The target is small ribosomal subunit protein uS11.

Target sequence: MARKTNTRKKRVKKNIEAGIAHIRSTFNNTIVTLTDTHGNALSWSSAGALGFRGSRKSTPFAAQMAAEAASKVAMEHGLKTLEVTVKGPGAGREAAIRALQAAGLEVTAIRDVTPVPHNGCRPPKRRRV

Starting binder sequence: GPSEEEYDAMVREFQRIMRDLGRRKREGGGVPAMEEAADVMIRYMDMIYDAPKYYDKKMEKLMDAFDEFLAQ

Predicted structure:
């Protein structure tokens, strides 16, 4: 019957001050994953994981809540600065980025990592018209 | 819509993908593997979005596999 007076899970502090935010969005959802610079996760959250349903998952508010939840856990590991990579449509990605900043994380760069499509109609040489 | 068995097959494929990405992360491809894992995770979350009857159970399995990948 031994148990701690506080039975909540306790995360091991990793003392990671700089990291990467991997933000992905669709019209139905937003996921925020915070990692170190090598891709090792500190925390993650999403509208779906927080229990939002239906059109509420696609709102900027749901994205804000996901970013806030992930940031709180990551900051327990010492996270202070982030480079943001973002992919996908919707207002949720901007809301997520603003929420990371509002939580106290310094965003040093924002990159859209959407794969660059080859222009399927463009000729082999660059020409206009 | 798809049967529960079809969603279970989808979950098993997700689990396989996460294990493969976890191996690639351990081998030093951490950032690319993380970016692909995030892309795959949100796609699979959207796929079960249309299955309200099975959503909670399948979401839990997706989260478990994603957490396992993240721990690599």
């Amino acid at each position: 019957m031994a148990r701690k007076t506080n039975t909540r899970k306790k995360r091991v502090k990793k003392n990671i001050e700089a990291g990467i935010a991997h933000i992905r969005s669709t019209f139905n959802n937003t996921i925020v994953t915070l990692t170190d610079t090598h891709g090792n996760a500190l925390s993650w959250s999403s509208a779906g994981a927080l229990g939002f349903r239906g059109s509420r998952k696609s709102t900027p508010f749901a994205a804000q809540m996901a970013a806030e939840a992930a940031s709180k856990v990551a900051m327990e590991h010492g996270l202070k600065t982030l480079e943001v990579t973002v992919k996908g449509p919707g207002a949720g990605r901007e809301a997520a980025i603003r929420a990371l900043q509002a939580a106290g994380l310094e965003v040093t760069a924002i990159r859209d990592v959407t794969p660059v499509p080859h222009n399927g109609c463009r000729p082999p040489k660059r020409r206009r018209v | 819509g798809p049967s529960e068995e079809e969603y279970d097959a989808m979950v098993r494929e997700f689990q396989r993908i996460m294990r493969d990405l976890g191996r690639r992360k351990r081998e030093g491809g951490g950032v690319p593997a993380m970016e692909e894992a995030a892309d795959v995770m949100i796609r699979y979350m959207d796929m079960i979005y249309d299955a309200p009857k099975y959503y909670d159970k399948k979401m839990e399995k997706l989260m478990d596999a994603f957490d396992e990948f993240l721990a690599q």

All structures and binding outcomes below are computed predictions, and none has been checked by experiment.

## Mutant 1: Met34→Leu + Arg43→Glu

Both replacements lie in the binder's second helix, where Met34 rests against target His22, Thr33 and Thr35, and Arg43 makes no lasting contact. The bottom line on this pair is improved predicted binding, and the mutant becomes the parent for further changes.

Leu34 touches the same three residues, and Glu43 stays free of the target. The less flexible leucine may cover the patch at a lower entropic cost, or the charge reversal may suit this basic target, but their contributions cannot be separated.

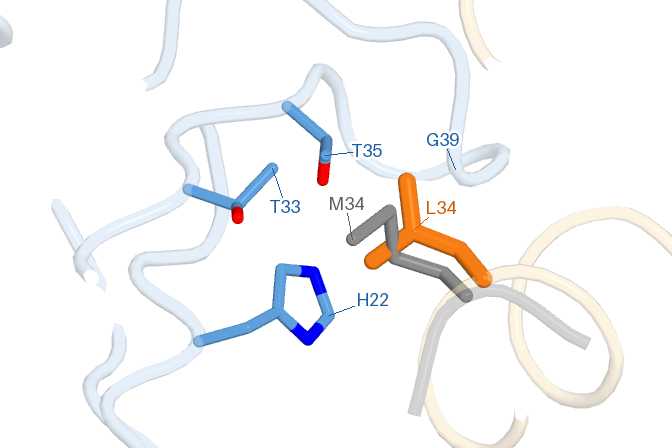
Met34→Leu, with the old side chain in gray, the new one in orange, and target His22, Thr33, Thr35 and Gly39 in blue. Here and below, any dashes link polar atoms that lie close in one sampled model; only those that persist from model to model count as bonds in the text.

## Mutant 2: Asp39→Glu

Asp39, in binder helix 2, forms salt bridges with target Arg24 and Lys87. In the Asp39→Glu mutant, the modelled association with the target is far weaker than in the parent.

Glu39 keeps only the bridge to Lys87, and the binder shifts on the target. With the charge unchanged, the likely cause is length: an extra methylene may put the carboxylate where it cannot engage both partners. Asp39 stays.

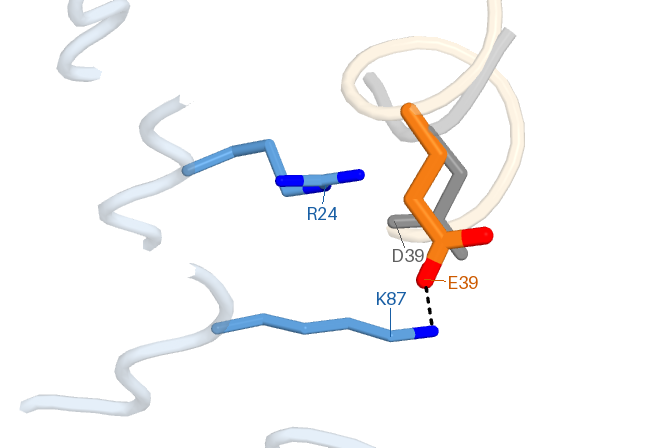
Asp39→Glu beside target Arg24 and Lys87.

## Mutant 3: Lys25→Arg + Tyr49→Asp

Lys25, in binder helix 1, grazes target Gly39 and Asn40, while Tyr49 in helix 2 lies against target Asn28. For binding to the target, the double replacement is predicted to be detrimental, and it is dropped.

Arg25 gains a hydrogen bond to the backbone of target Gly39, and Asp49 gains one to target Asn29. Exposed hydrogen bonds compete with water and may not repay the loss of aromatic packing, although either replacement could be responsible.

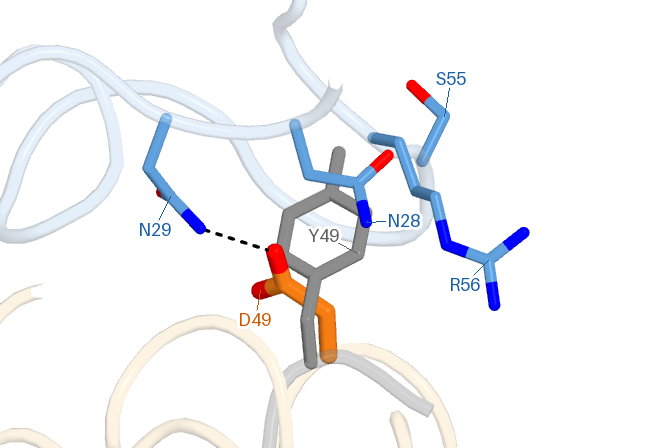
Tyr49→Asp with target Asn28, Asn29, Ser55 and Arg56.

## Mutant 4: Ile42→Met

Ile42, in binder helix 2, nestles among target Arg24, Ser25, Thr26, Asn29, Thr30 and Ile31. The computed consequence of Ile42→Met is that binding worsens sharply, so the parent stands.

Methionine reaches all of these except Thr30, and binder Asp46 loses its hydrogen bond to target Asn29. The site appears to select for shape as well as hydrophobicity, with a compact, branched side chain seating the helix better than a long, flexible one.

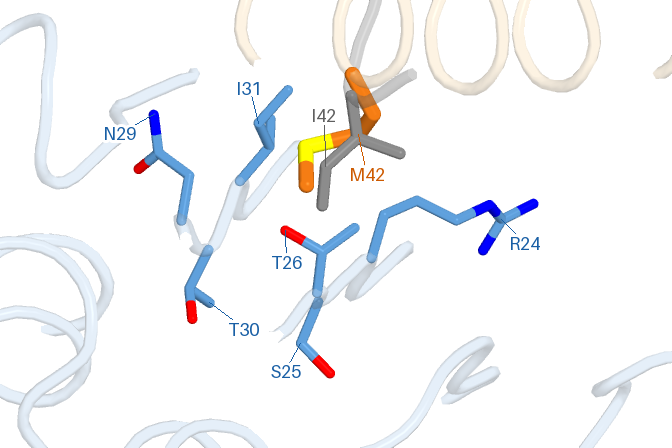
Ile42→Met among target Arg24, Ser25, Thr26, Asn29, Thr30 and Ile31.

## Mutant 5: Glu43→Asn

Glu43, in binder helix 2, has no regular partner on the target. If Glu43→Asn is tested, it is expected to come out far behind the parent, which is retained.

The mutant cannot be placed reliably on the target, and no direct contact explains why. Asparagine favors helices less than either glutamate or the original arginine, so it may unsettle the helix that supplies much of the interface.

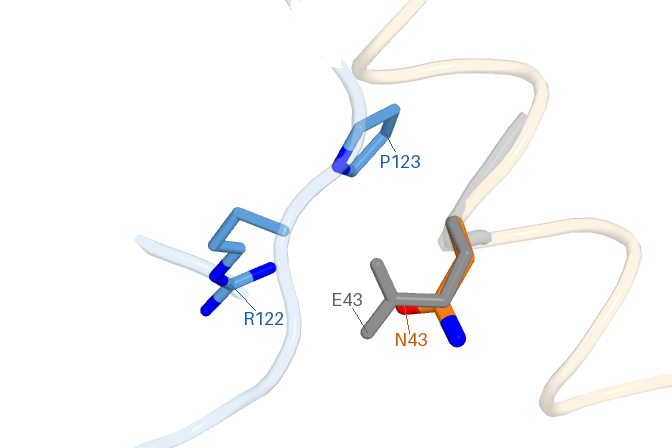
Glu43→Asn laid onto the parent's pose, with target Arg122 and Pro123.

## Mutant 6: Val31→Leu

Val31, in binder helix 2, leans on His38 in a target loop. The verdict on Val31→Leu is that predicted binding is essentially unaffected, and valine is kept.

Leu31 meets target Ile20 and Gly39 and makes a main-chain hydrogen bond with His38, while binder Met45 gains contact with target Ile31. However, binder Met41, Asp56 and Phe66 lose their respective contacts with target Trp44, Arg53 and Ile31. The gains and losses plausibly cancel.

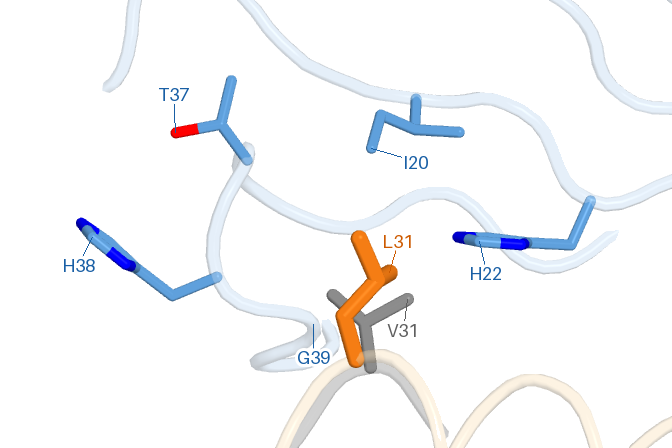
Val31→Leu with target Ile20, His22, Thr37, His38 and Gly39.

## Mutant 7: Gly1→Trp

Gly1 sits in a loop at the binder's amino terminus and has no persistent contact with the target. In the Gly1→Trp mutant, predicted binding is much weaker than in the parent, and the replacement is discarded.

Trp1 finds no stable partner either, yet the binder moves. Its Val31 picks up target Gly39, its Met41 leaves target Trp44, and its Asp56 loses the salt bridge to target Arg53. These losses may account for the decline, but how the tryptophan causes them is unclear.

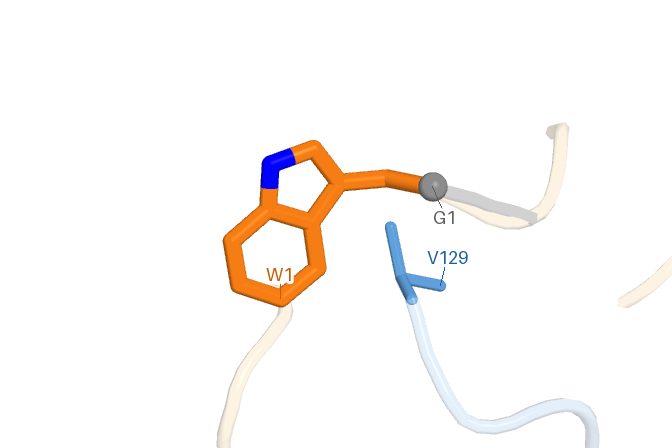
Gly1→Trp with target Val129, the parent laid onto the mutant's pose.

## Mutant 8: Glu35→Tyr

Glu35, in binder helix 2, lies against His22 on a target strand. For modelled binding, Glu35→Tyr is severely detrimental, so Glu35 remains.

No dependable bound arrangement emerges from which to read new contacts. The ring may be too bulky here, and removing a negative charge near target Arg24 may add to the cost.

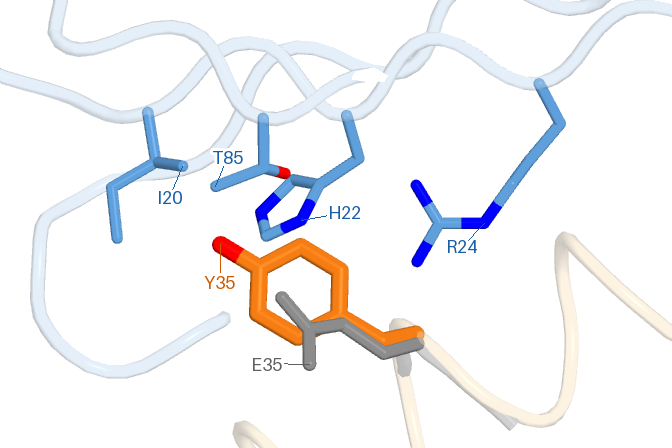
Glu35→Tyr laid onto the parent's pose, with target Ile20, His22, Arg24 and Thr85.

## Mutant 9: Ala38→Tyr

Ala38, in binder helix 2, only brushes target Arg24 and Ile31. The predicted consequence of Ala38→Tyr is that binding worsens greatly, and the parent is unchanged.

The binder's position on the target becomes uncertain. A long, rigid aromatic side chain probably needs more room than exists between this helix and the target's strands.

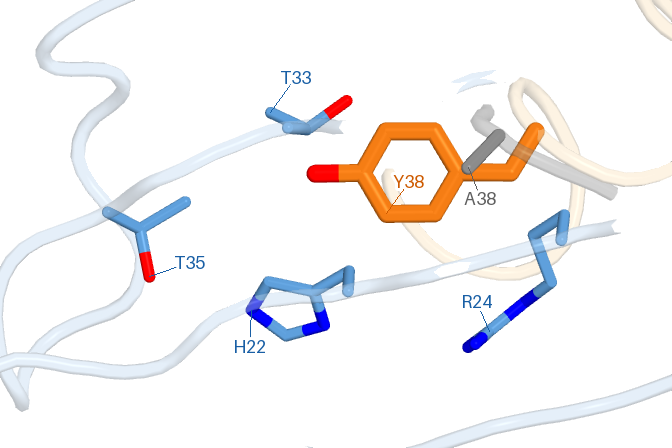
Ala38→Tyr with target His22, Arg24, Thr33 and Thr35.

## Mutant 10: Asp39→Leu

Binder Asp39, which pairs with target Arg24 and Lys87, is replaced by a nonpolar residue of similar shape. Put to the test, Asp39→Leu is expected to fall well behind the parent, and it is not adopted.

Leu39 touches Arg24, but both salt bridges disappear, as does the hydrogen bond from binder Asp46 to target Asn29. Taken with the glutamate mutant, this suggests that the position needs both a negative charge and a short reach.

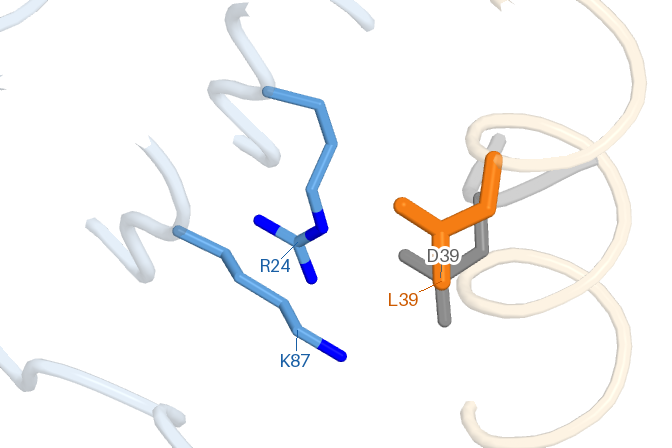
Asp39→Leu beside target Arg24 and Lys87.

## Mutant 11: Ala38→Leu

Binder Ala38, whose methyl group scarcely reaches target Arg24 and Ile31, now receives a larger aliphatic side chain. The bottom line on Ala38→Leu is improved computed binding, and this mutant becomes the parent.

Leu38 settles against target His22 and Arg24. Binder Glu35 trades its contact with His22 for a backbone hydrogen bond to Arg24, binder Met45 reaches target Ile31, and binder Leu34 leaves target Thr33 and Thr35. Leucine seems to fill space that alanine leaves empty and tyrosine overfills.

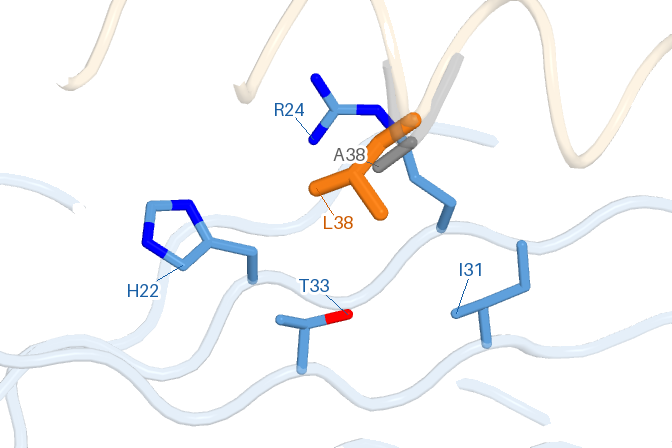
Ala38→Leu with target His22, Arg24, Ile31 and Thr33.

## Mutant 12: Leu34→Gln

In the new parent, binder Leu34 contacts target His22 and Gly39. In the Leu34→Gln mutant, the predicted hold on the target is far weaker than in the parent, so leucine stays.

Gln34 touches target His22 and Thr35, and binder Leu38 adds contacts with target Ile31 and Thr33. These additions may be outweighed by the cost of partly burying a polar amide at a site that accepts the nonpolar methionine and leucine.

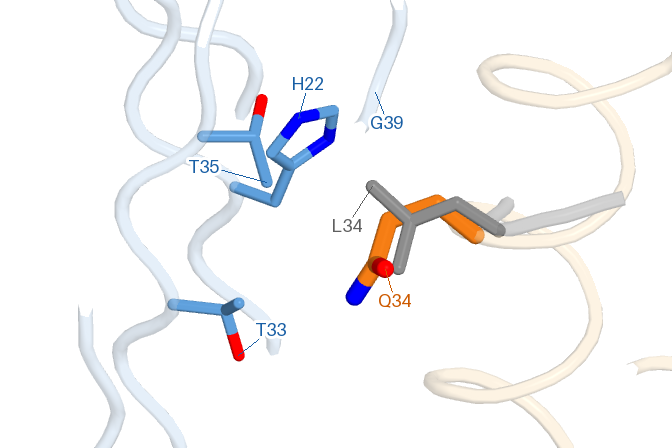
Leu34→Gln with target His22, Thr33, Thr35 and Gly39.

## Mutant 13: Val31→Leu + Asp50→Pro

Binder Val31 rests on target His38, while Asp50, in the loop after helix 2, makes no sustained contact. For predicted binding, the pair is about neutral, and neither replacement is carried forward.

Leu31 spreads across target Ile20, His38 and Gly39, Pro50 stays clear of the target, and binder Tyr55 loses touch with target Arg53. As with Val31→Leu alone, wider coverage of this loop appears to bring no net benefit.

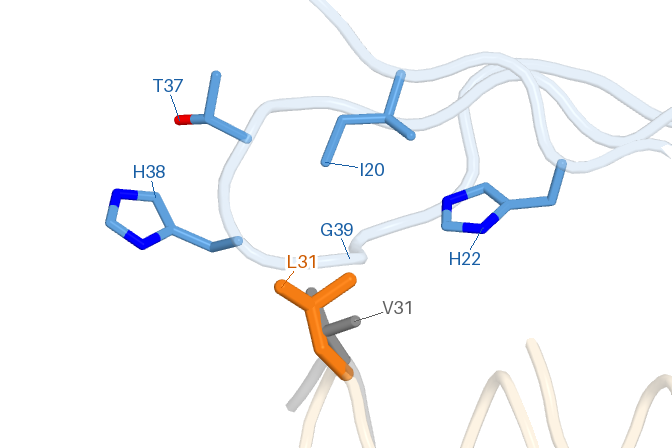
Val31→Leu in the double mutant, with target Ile20, His22, Thr37, His38 and Gly39.

## Mutant 14: Tyr55→Phe + Leu70→Val

In binder helix 3, Tyr55 lies against target Arg53, and Leu70 against target Ala41 and Trp44. The modelled consequence of replacing both is that binding worsens, and the parent is kept.

Phe55 preserves the Arg53 contact, whereas Val70 reaches only Ala41, and binder Asp67 now presses against Trp44. The shorter valine's withdrawal from the indole ring is a plausible cause, though loss of the tyrosine hydroxyl may also matter.

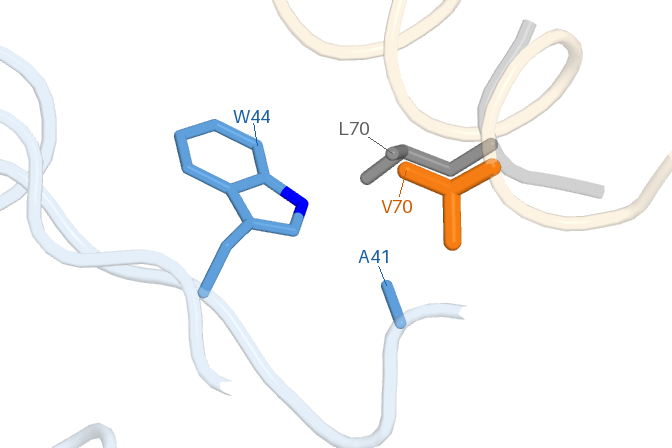
Leu70→Val beside target Ala41 and Trp44.

## Mutant 15: Asp46→Leu + Met59→Leu

Asp46, in binder helix 2, hydrogen-bonds to target Thr26 and Asn29, and Met59 in helix 3 touches target Gly48. If tested, this mutant is expected to trail the parent by a wide margin, and it is set aside.

Leu59 still meets Gly48, but Leu46 only skims target Thr26 and Asn28. The binder shifts, its Ile42 losing target Ser25 and Asn29 and its Met45 also losing Asn29. The aspartate's hydrogen bonds probably anchor the helix on this polar loop, although neither replacement is examined alone.

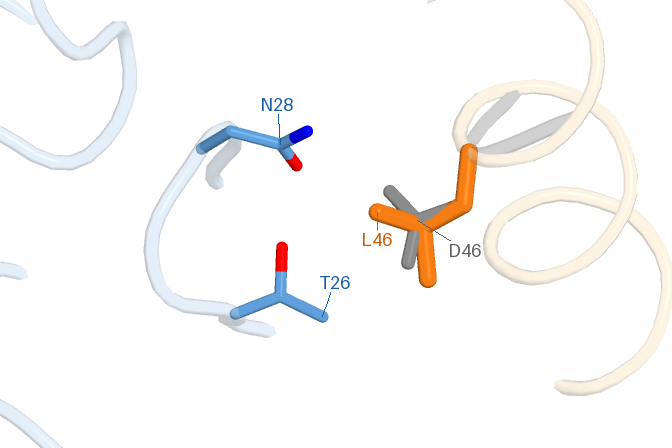
Asp46→Leu with target Thr26 and Asn28, the parent laid onto the mutant's pose.

## Mutant 16: Leu34→Ala + Asp67→Leu

Binder Leu34 sits against target His22 and Gly39, and Asp67 in helix 3 hydrogen-bonds to target Trp44. The verdict on this pair is much poorer predicted binding, and the parent stands.

No trustworthy placement of the binder results. Alanine removes most of a nonpolar side chain, and leucine's side chain cannot accept a hydrogen bond, so either or both could be the cause.

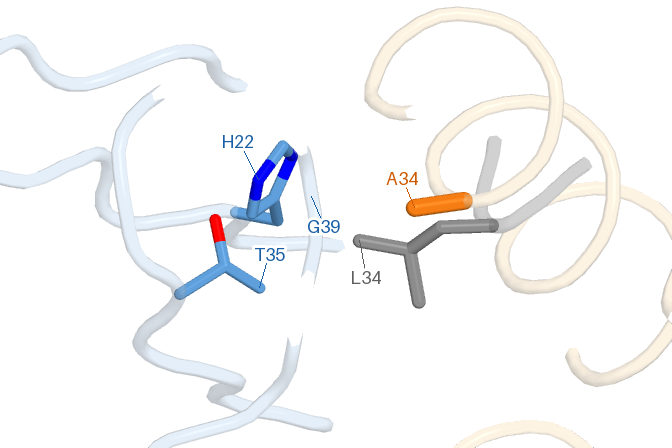
Leu34→Ala with target His22, Thr35 and Gly39.

## The resulting design and the target's preferences

The best design is mutant 11, which carries Met34→Leu + Ala38→Leu + Arg43→Glu. It is predicted to bind far better than the starting binder, and its interface is modelled with confidence.

Final binder sequence: GPSEEEYDAMVREFQRIMRDLGRRKREGGGVPALEEALDVMIEYMDMIYDAPKYYDKKMEKLMDAFDEFLAQ

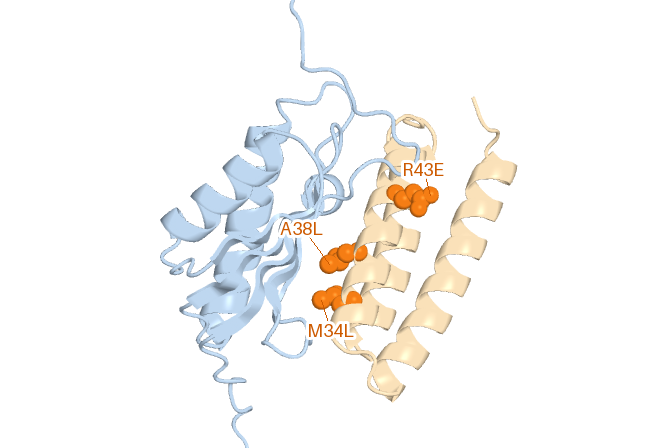
The final complex, with the target in pale blue, the binder in pale orange, and binder Leu34, Leu38 and Glu43 as orange spheres.

The predictions favor a binder whose second helix lays closely fitted aliphatic side chains across the target's strands: Leu34 and Leu38 at target His22, and the branched Ile42 between target Arg24 and Ile31. Binder Met41 and Met45 extend this surface, though neither is varied. Two short acidic side chains appear to hold the helix in register, Asp39 pairing with target Arg24 and Lys87, and Asp46 with target Thr26 and Asn29.

Binder helix 3 surrounds target Trp44 with Met63, Phe66, Asp67 and Leu70, and meets target Arg53 with Tyr55 and Asp56. The predictions favor keeping Leu70's reach, Tyr49's ring and the hydrogen bonds of Asp46 and Asp67, although the evidence for these four binder residues comes only from double mutants.

On the binder, the predictions disfavor tyrosine at 35 or 38, a polar amide at 34, a longer or uncharged residue at 39, and flexible methionine at 42. Enlarging Val31 to leucine offers no advantage. Even positions without steady contacts call for care, since asparagine at 43 and tryptophan at 1 each sharply weaken predicted binding.